# Side-chain swaps in a minibinder against a lipoyl-binding domain-containing protein

Target, a lipoyl-binding domain-containing protein from unclassified Lentisphaerota: MIECPSGLSYSHEHMWAKATPKTKVAEVGISHDLTEELEEVLSIDLPMEGDELDMDTLCIHLHLESGDVRHLRSPLSGRVLEINREVLDSPTLLHLDPYKHWLYKMEYDEPEELDLLMDHTQYSRYLDNL

Starting design, an 84-residue minibinder: VSREELERIEAFSRRFRERLAEYLDRFKRGELSPEELIAAIRRLKREIDEDYRAMGETSAEARRAHSRLQRFGERVIFLARIAQ

Co-folded model of the target and the binder:
């Protein structure tokens, strides 16, 4: 029933970004639809604060109950400002409310990359065609 | 990295982004089909690959700039495909 939030931008790998254009800061997390694909997440490897990320390069590893690892790519390029230690301590939060619990905040350095992410309407259509 | 290398990187980056923005604009107006947009973006990607190779394999800055533009083009191709 809950649709993907309208204030976020989405990647095809089911990441979301909430960008603040004035400061060029984005919060980054995973979508509800990704949490439905995943087994229970036991632990999370996040980038380090200060790391420089490039769009579509691996930066997150979710360690699953089965022992499998889901690898995720940054939706934007830039520098990591802060990681969410609450989620590191309690990965279950991602399954409970993935749109509330961001994974990291970053200062993005290529604003045009936001135009290459999907808005909620495009993302909903993308999900319907999977 | 030399001043000349930085100027070359900036030149092909700006050219790529300007051309890509023009193609996207035409696509949004219905002047290009998804297939025509994809073909145009692939041509742009080859052009920047040629520009990058012409510089030689010199610096991390050039490599990062080239990779960013290539990934930018891939995202546009993806958007064109889901529009079909």
């Amino acid at each position: 029933m809950i649709e993907c939030p309208s204030g976020l931008s989405y990647s095809h790998e089911h990441m979301w970004a909430k960008a603040t254009p004035k400061t060029k800061v984005a919060e980054v997390g995973i979508s509800h639809d990704l949490t439905e694909e995943l087994e229970e997440v036991l632990s999370i490897d996040l980038p380090m604060e200060g790391d420089e990320l490039d769009m579509d390069t691996l930066c997150i590893h979710l360690h699953l109950e089965s022992g499998d690892v889901r690898h995720l790519r940054s939706p934007l390029s830039g520098r990591v400002l802060e990681i969410n230690r609450e989620v590191l301590d309690s990965p279950t939060l991602l399954h409970l409310d993935p749109y509330k619990h961001w994974l990291y905040k970053m200062e993005y350095d290529e604003p045009e990359e936001l135009d290459l992410l999907m808005d909620h309407t495009q993302y909903s259509r993308y999900l319907d065609n999977l | 990295v030399s001043r000349e290398e930085l100027e070359r990187i900036e030149a092909f980056s700006r050219r790529f982004r300007e051309r890509l923005a023009e193609y996207l604009d035409r696509f949004k107006r219905g002047e290009l089909s998804p297939e025509e947009l994809i073909a145009a973006i692939r041509r742009l990607k080859r052009e920047i690959d040629e520009d990058y190779r012409a510089m030689g394999e010199t610096s991390a800055e050039a490599r990062r700039a080239h990779s960013r533009l290539q990934r930018f083009g891939e995202r546009v191709i993806f958007l064109a495909r889901i529009a079909q």

The site on the target was largely acidic. It included a stretch from Glu52 to Thr57, a loop bearing Asp109 and Glu110, a helix bearing Glu112, Glu113, Asp115 and Leu116, and a loop with His12 and Glu13. The starting binder approached mainly through helix 3, using Arg64, Arg68, Arg71, Phe72, Arg75, Phe78, Leu79 and Ile82, while Arg17 reached over from helix 1.

None of these binders was made or assayed, so every structure and effect on binding is a prediction. Each step was built on the best design so far and compared with it.

## Helix 3 and a binder loop

In step 1, F78H was computed to be strongly unfavorable. Binder Phe78, on helix 3, had rested against target His12, Met118 and Tyr126. The histidine variant could not be placed reliably, so its contacts were unknown. A smaller, more polar ring may suit this partly hydrophobic patch poorly. Phe78 stayed.

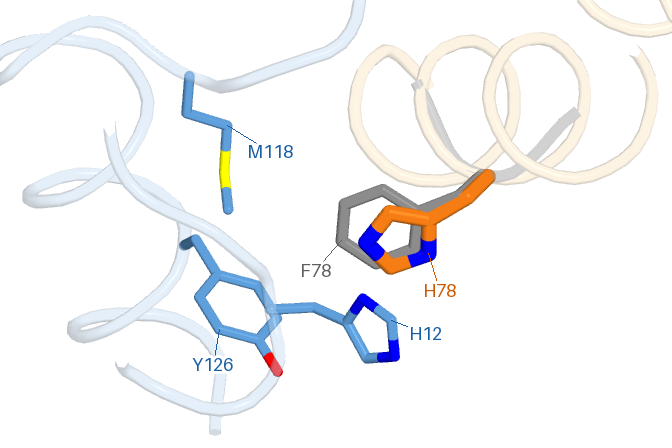
F78H laid onto the earlier pose near target His12, Met118 and Tyr126, with the old side chain gray, the new one orange and target residues blue. The close-ups each come from a single predicted structure, whose polar contacts are dashed; some don't hold up in repeat predictions, and the text doesn't count them.

Step 2, T58D, was computed to be strongly favorable and was carried forward. Neither threonine nor aspartate at this binder loop position made lasting contact with the target. Elsewhere, helix 1 engaged more fully: Arg17 met target Glu112, Leu24 met target Asp115, and Lys28 hydrogen-bonded to the Asp115 backbone. Binder Arg64 lost target Asp54, and binder Arg71 lost target Asp56. The benefit was presumably indirect, perhaps through the loop's conformation.

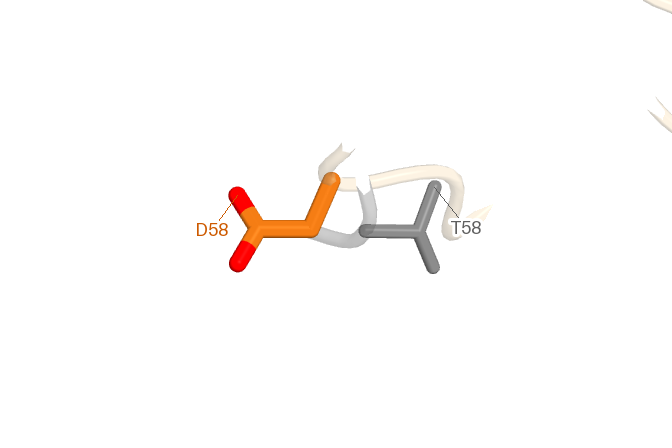
T58D, with the old binder laid onto the new pose and no target residue close enough to be drawn.

R71E, in step 3, was computed to be unfavorable. Binder Arg71, on helix 3, had lain against target Asp54, whereas the glutamate sat against target Asp56, bringing like charges together. The pose shifted, and binder Arg68 lost its contacts with target Ser77, Asp109 and Glu110 while gaining a salt bridge to Glu113. Repulsion may have contributed, along with the loss of the arginine itself. The swap was dropped.

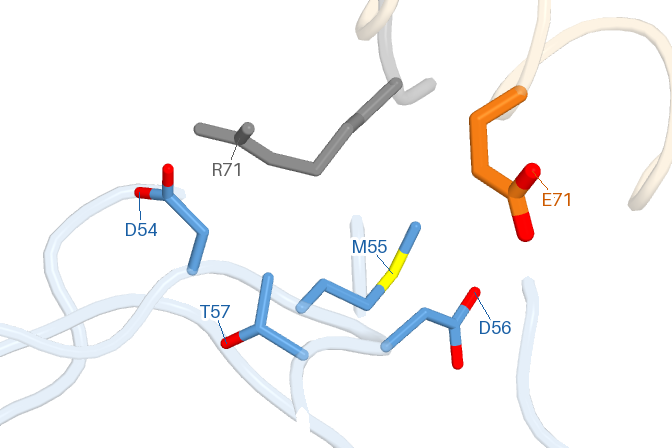
R71E beside target Asp54, Met55, Asp56 and Thr57.

Step 4 introduced F72Y, which was computed to be about neutral. Binder Phe72, on helix 3, touched target Glu112, Glu113 and Leu116, and tyrosine kept Glu112 and Leu116. Binder Arg64 regained its salt bridge to target Asp54, while binder Arg17 and Lys28 lost their hold on the target helix. The added hydroxyl appeared to be tolerated without net benefit, and Phe72 was retained.

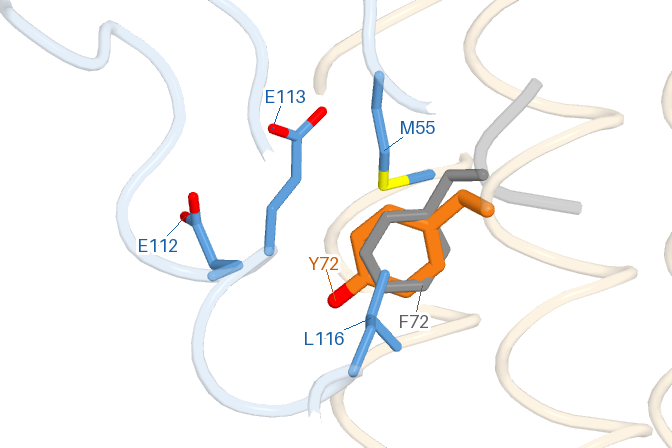
F72Y among target Met55, Glu112, Glu113 and Leu116.

## Helix 1

The swap in step 5, E10K, was computed to be favorable and joined the best design so far. Position 10, on binder helix 1, had no persistent target contact before or after. Binder Arg64, however, gained contact with target Glu52, a hydrogen bond to the Leu53 backbone and a salt bridge to Asp54. A more positive binder may suit this acidic surface at a distance, although the gain from T58D showed that net charge could not be the whole story.

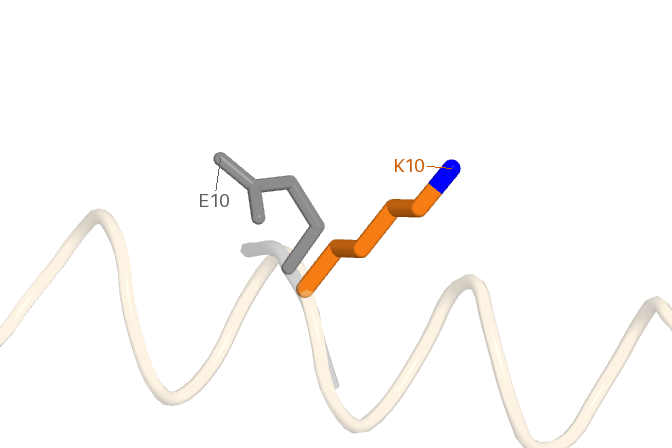
E10K, with no target residue close enough to be drawn.

A21V was computed to be favorable in step 6 and was also kept. Binder Ala21, on helix 1, had not reached the target consistently, but valine touched target Glu112. Its extra methyl groups probably filled space beside the aliphatic part of the glutamate. The gain came even though binder Arg64 gave up its bonds to target Leu53 and Asp54.

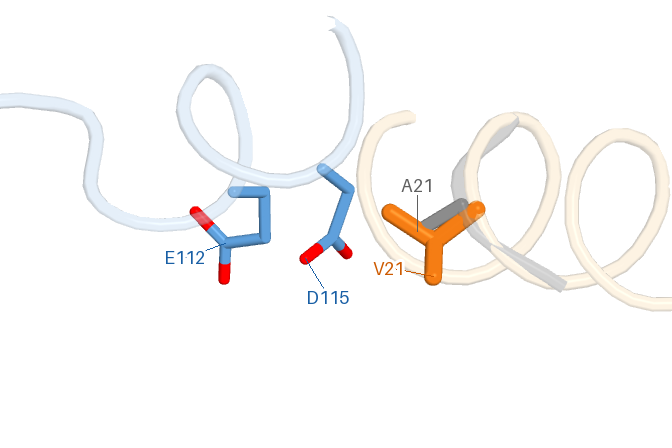
A21V near target Glu112 and Asp115.

## Helix 3 against target Leu116 and the Asp54 loop

Step 7, L79F, was computed to be highly unfavorable. Both leucine and phenylalanine at this helix 3 position contacted target Leu116, and in the variant binder Leu24 and Val76 did so too. However, binder Arg71, Arg75 and Ile82 lost contacts with target Asp54, Glu13 and His12, respectively. The larger ring may have disturbed the seating of the helix, so that more contact at Leu116 came at a cost elsewhere. Leu79 remained.

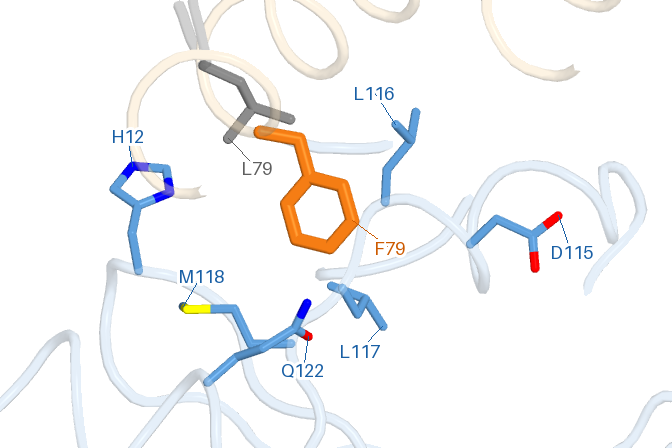
L79F with target His12, Asp115, Leu116, Leu117, Met118 and Gln122.

For R71N, in step 8, the effect was computed to be strongly unfavorable. Binder Arg71 now lay along target Asp54 and Met55. Asparagine replaced that contact with a hydrogen bond to the Met55 backbone, and binder Arg17 lost its salt bridge to target Glu112. A short, neutral amide seemed a poor substitute for a long, positive side chain beside this acidic loop, and it was not adopted.

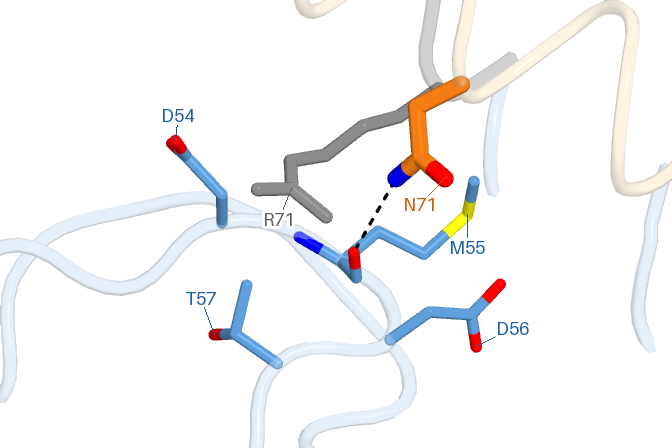
R71N beside target Asp54, Met55, Asp56 and Thr57.

In step 9, R71Y was computed to be markedly unfavorable. Tyrosine kept the contact with target Met55 and hydrogen-bonded to Asp56, but left Asp54. The pose moved, and binder Arg68 lost its salt bridge to target Asp109 and its close contact with Glu110. Bulk and a new hydrogen bond apparently could not replace the charge and shape of arginine, which stayed.

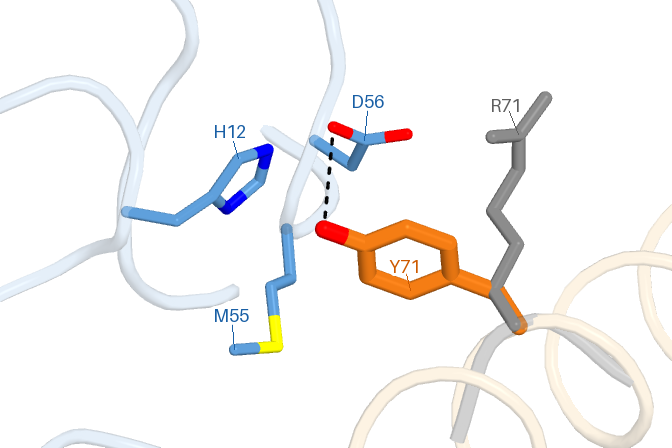
R71Y near target His12, Met55 and Asp56, with the old binder laid onto the new pose.

## Helix 1 against the target's acidic helix

L24Y, the swap in step 10, was computed to be strongly unfavorable. Binder Leu24 had leaned on target Asp115, whereas tyrosine contacted Leu116 instead. The salt bridge from binder Arg17 to target Glu112 disappeared, as did the hydrogen bond from binder Lys28 to the Asp115 backbone. The larger side chain may have upset the fit of helix 1, and it was discarded.

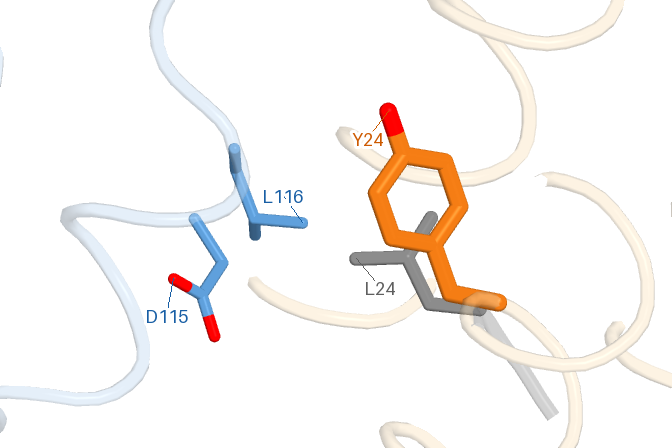
L24Y next to target Asp115 and Leu116.

Step 11 made the swap V21E, which was computed to be highly unfavorable. Like valine, the glutamate touched target Glu112, but it also placed a negative charge near target Asp115. Binder Lys28 lost its backbone hydrogen bond there, and binder Arg75 lost its salt bridge to target Glu13. Charge repulsion was a likely cause, and Val21 was kept.

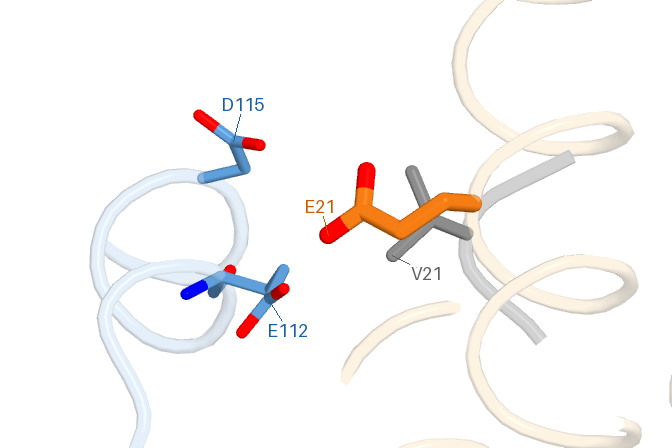
V21E facing target Glu112 and Asp115.

## Along helix 3

R75G was computed to be unfavorable in step 12. Binder Arg75 had formed salt bridges with target Glu13 and Asp56 while lying against Met55, Asp56 and Leu116. Glycine only grazed Leu116. The swap removed both charge pairing and nonpolar contact, and glycine also tends to weaken helices, so the cost could not be assigned to one cause. Arg75 was retained.

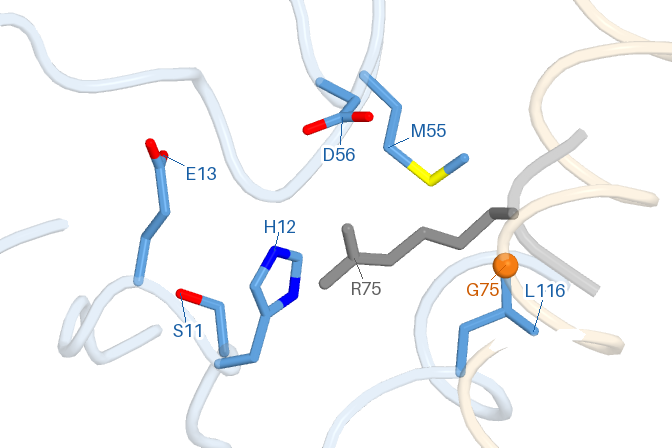
R75G with target Ser11, His12, Glu13, Met55, Asp56 and Leu116.

In step 13, V76I was computed to be unfavorable and was set aside. Valine and isoleucine at this binder position both made only marginal contact with target Leu116. Binder Arg71 lost target Asp54, and binder Arg75 lost its salt bridge to target Glu13. The local contacts did not explain why one extra carbon had this effect.

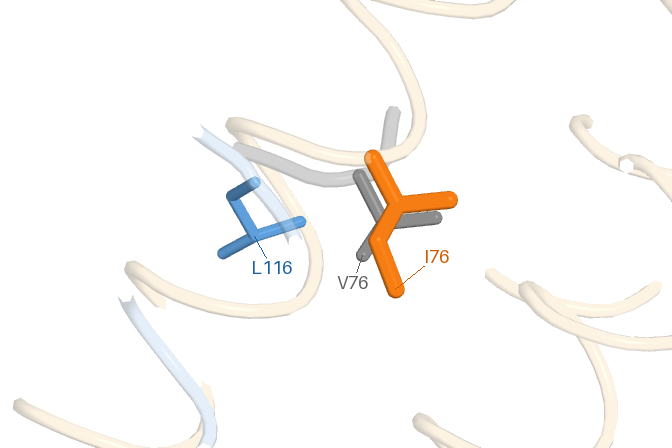
V76I near target Leu116.

Step 14, R64A, was computed to be unfavorable. Binder Arg64 had formed a salt bridge with target Glu52, while alanine had no lasting partner. The pose shifted, and binder Arg68 lost its salt bridge to target Asp109 and its close contact with Glu110. Arg64 may therefore help position this end of helix 3, and it was left in place.

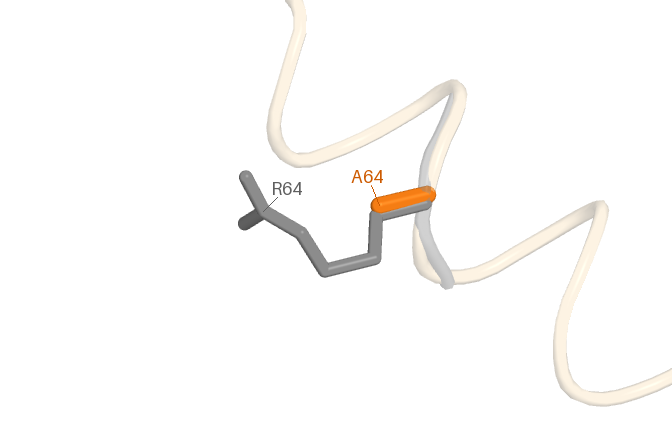
R64A, with the old binder laid onto the new pose and no target residue close enough to be drawn.

The swap R71M, in step 15, was computed to be strongly unfavorable. Methionine contacted target Asp56 in place of Asp54 and Met55, and the salt bridges from binder Arg17 to target Glu112 and from binder Arg75 to target Glu13 were lost. A long, flexible chain was evidently insufficient. Arg71 stayed, and its advantage over glutamate, asparagine, tyrosine and methionine suggested that positive charge and reach mattered together, although it formed no salt bridge itself.

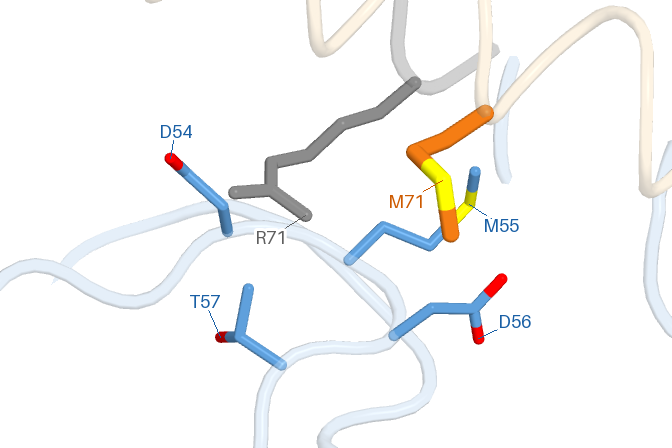
R71M beside target Asp54, Met55, Asp56 and Thr57.

## Helix 1 and the target's carboxylates

In step 16, L24R was computed to be unfavorable. The arginine preserved leucine's contact with target Asp115 and added salt bridges to Glu112 and Asp115. Yet binder Arg17 lost Glu112, and binder Lys28 lost the Asp115 backbone. As with tyrosine, a larger residue here seemed to displace its neighbors' interactions, so Leu24 remained.

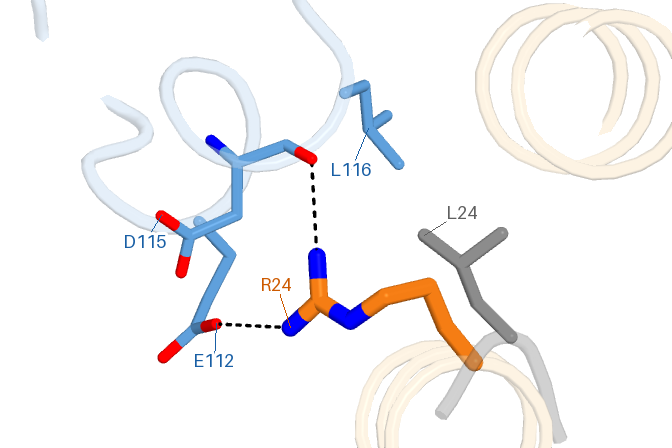
L24R with target Glu112, Asp115 and Leu116.

R17E, in step 17, was computed to be strongly unfavorable. Binder Arg17 had formed salt bridges with target Glu110 and Glu112, and no reliable binding mode emerged for the variant. Reversing the charge probably turned attraction into repulsion, and the swap was not kept.

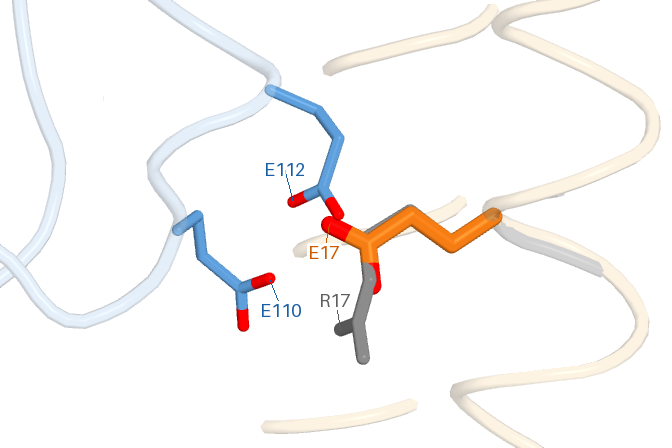
R17E laid onto the earlier pose, near target Glu110 and Glu112.

## What the target favors

The best design overall came from step 6 and carried T58D, E10K and A21V. It was computed to be far more favorable than the start, with a confidently predicted interface.

Final sequence: VSREELERIKAFSRRFRERLVEYLDRFKRGELSPEELIAAIRRLKREIDEDYRAMGEDSAEARRAHSRLQRFGERVIFLARIAQ

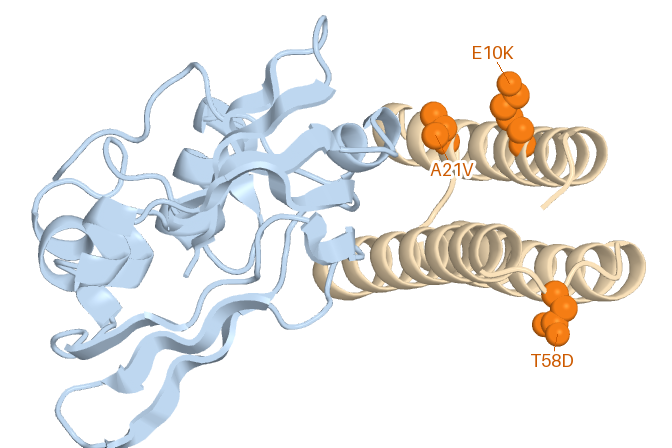
The final complex, with the target pale blue, the binder pale orange and the side chains that differ from the start as orange spheres.

The predictions favored binder arginines facing the target's acidic groups: Arg17 at Glu110 and Glu112, Arg64 at Glu52, Arg71 along Asp54 and Met55, and Arg75 at Glu13 and Asp56. Binder Arg68 bridged to target Glu52, Asp54, Asp109 and Glu110, and binder Lys28 hydrogen-bonded to the target's Asp115 backbone, though neither was varied.

Among these charges, the models preferred nonpolar binder side chains of fitting size: Val21 at target Glu112, Leu24 at Asp115, Leu79 at Leu116, and Phe78 at His12, which Ile82 also touched. Binder position 72 accepted phenylalanine or tyrosine against the target helix. Away from the contact surface, Asp58 and Lys10 were favored, presumably through indirect effects.

The predictions argued against glutamate at binder positions 17, 21 and 71, histidine at 78, larger residues at 24, 76 and 79, and the loss of arginine at 64, 71 or 75. New hydrogen bonds or salt bridges at positions 24 and 71 did not compensate for the interactions lost with them.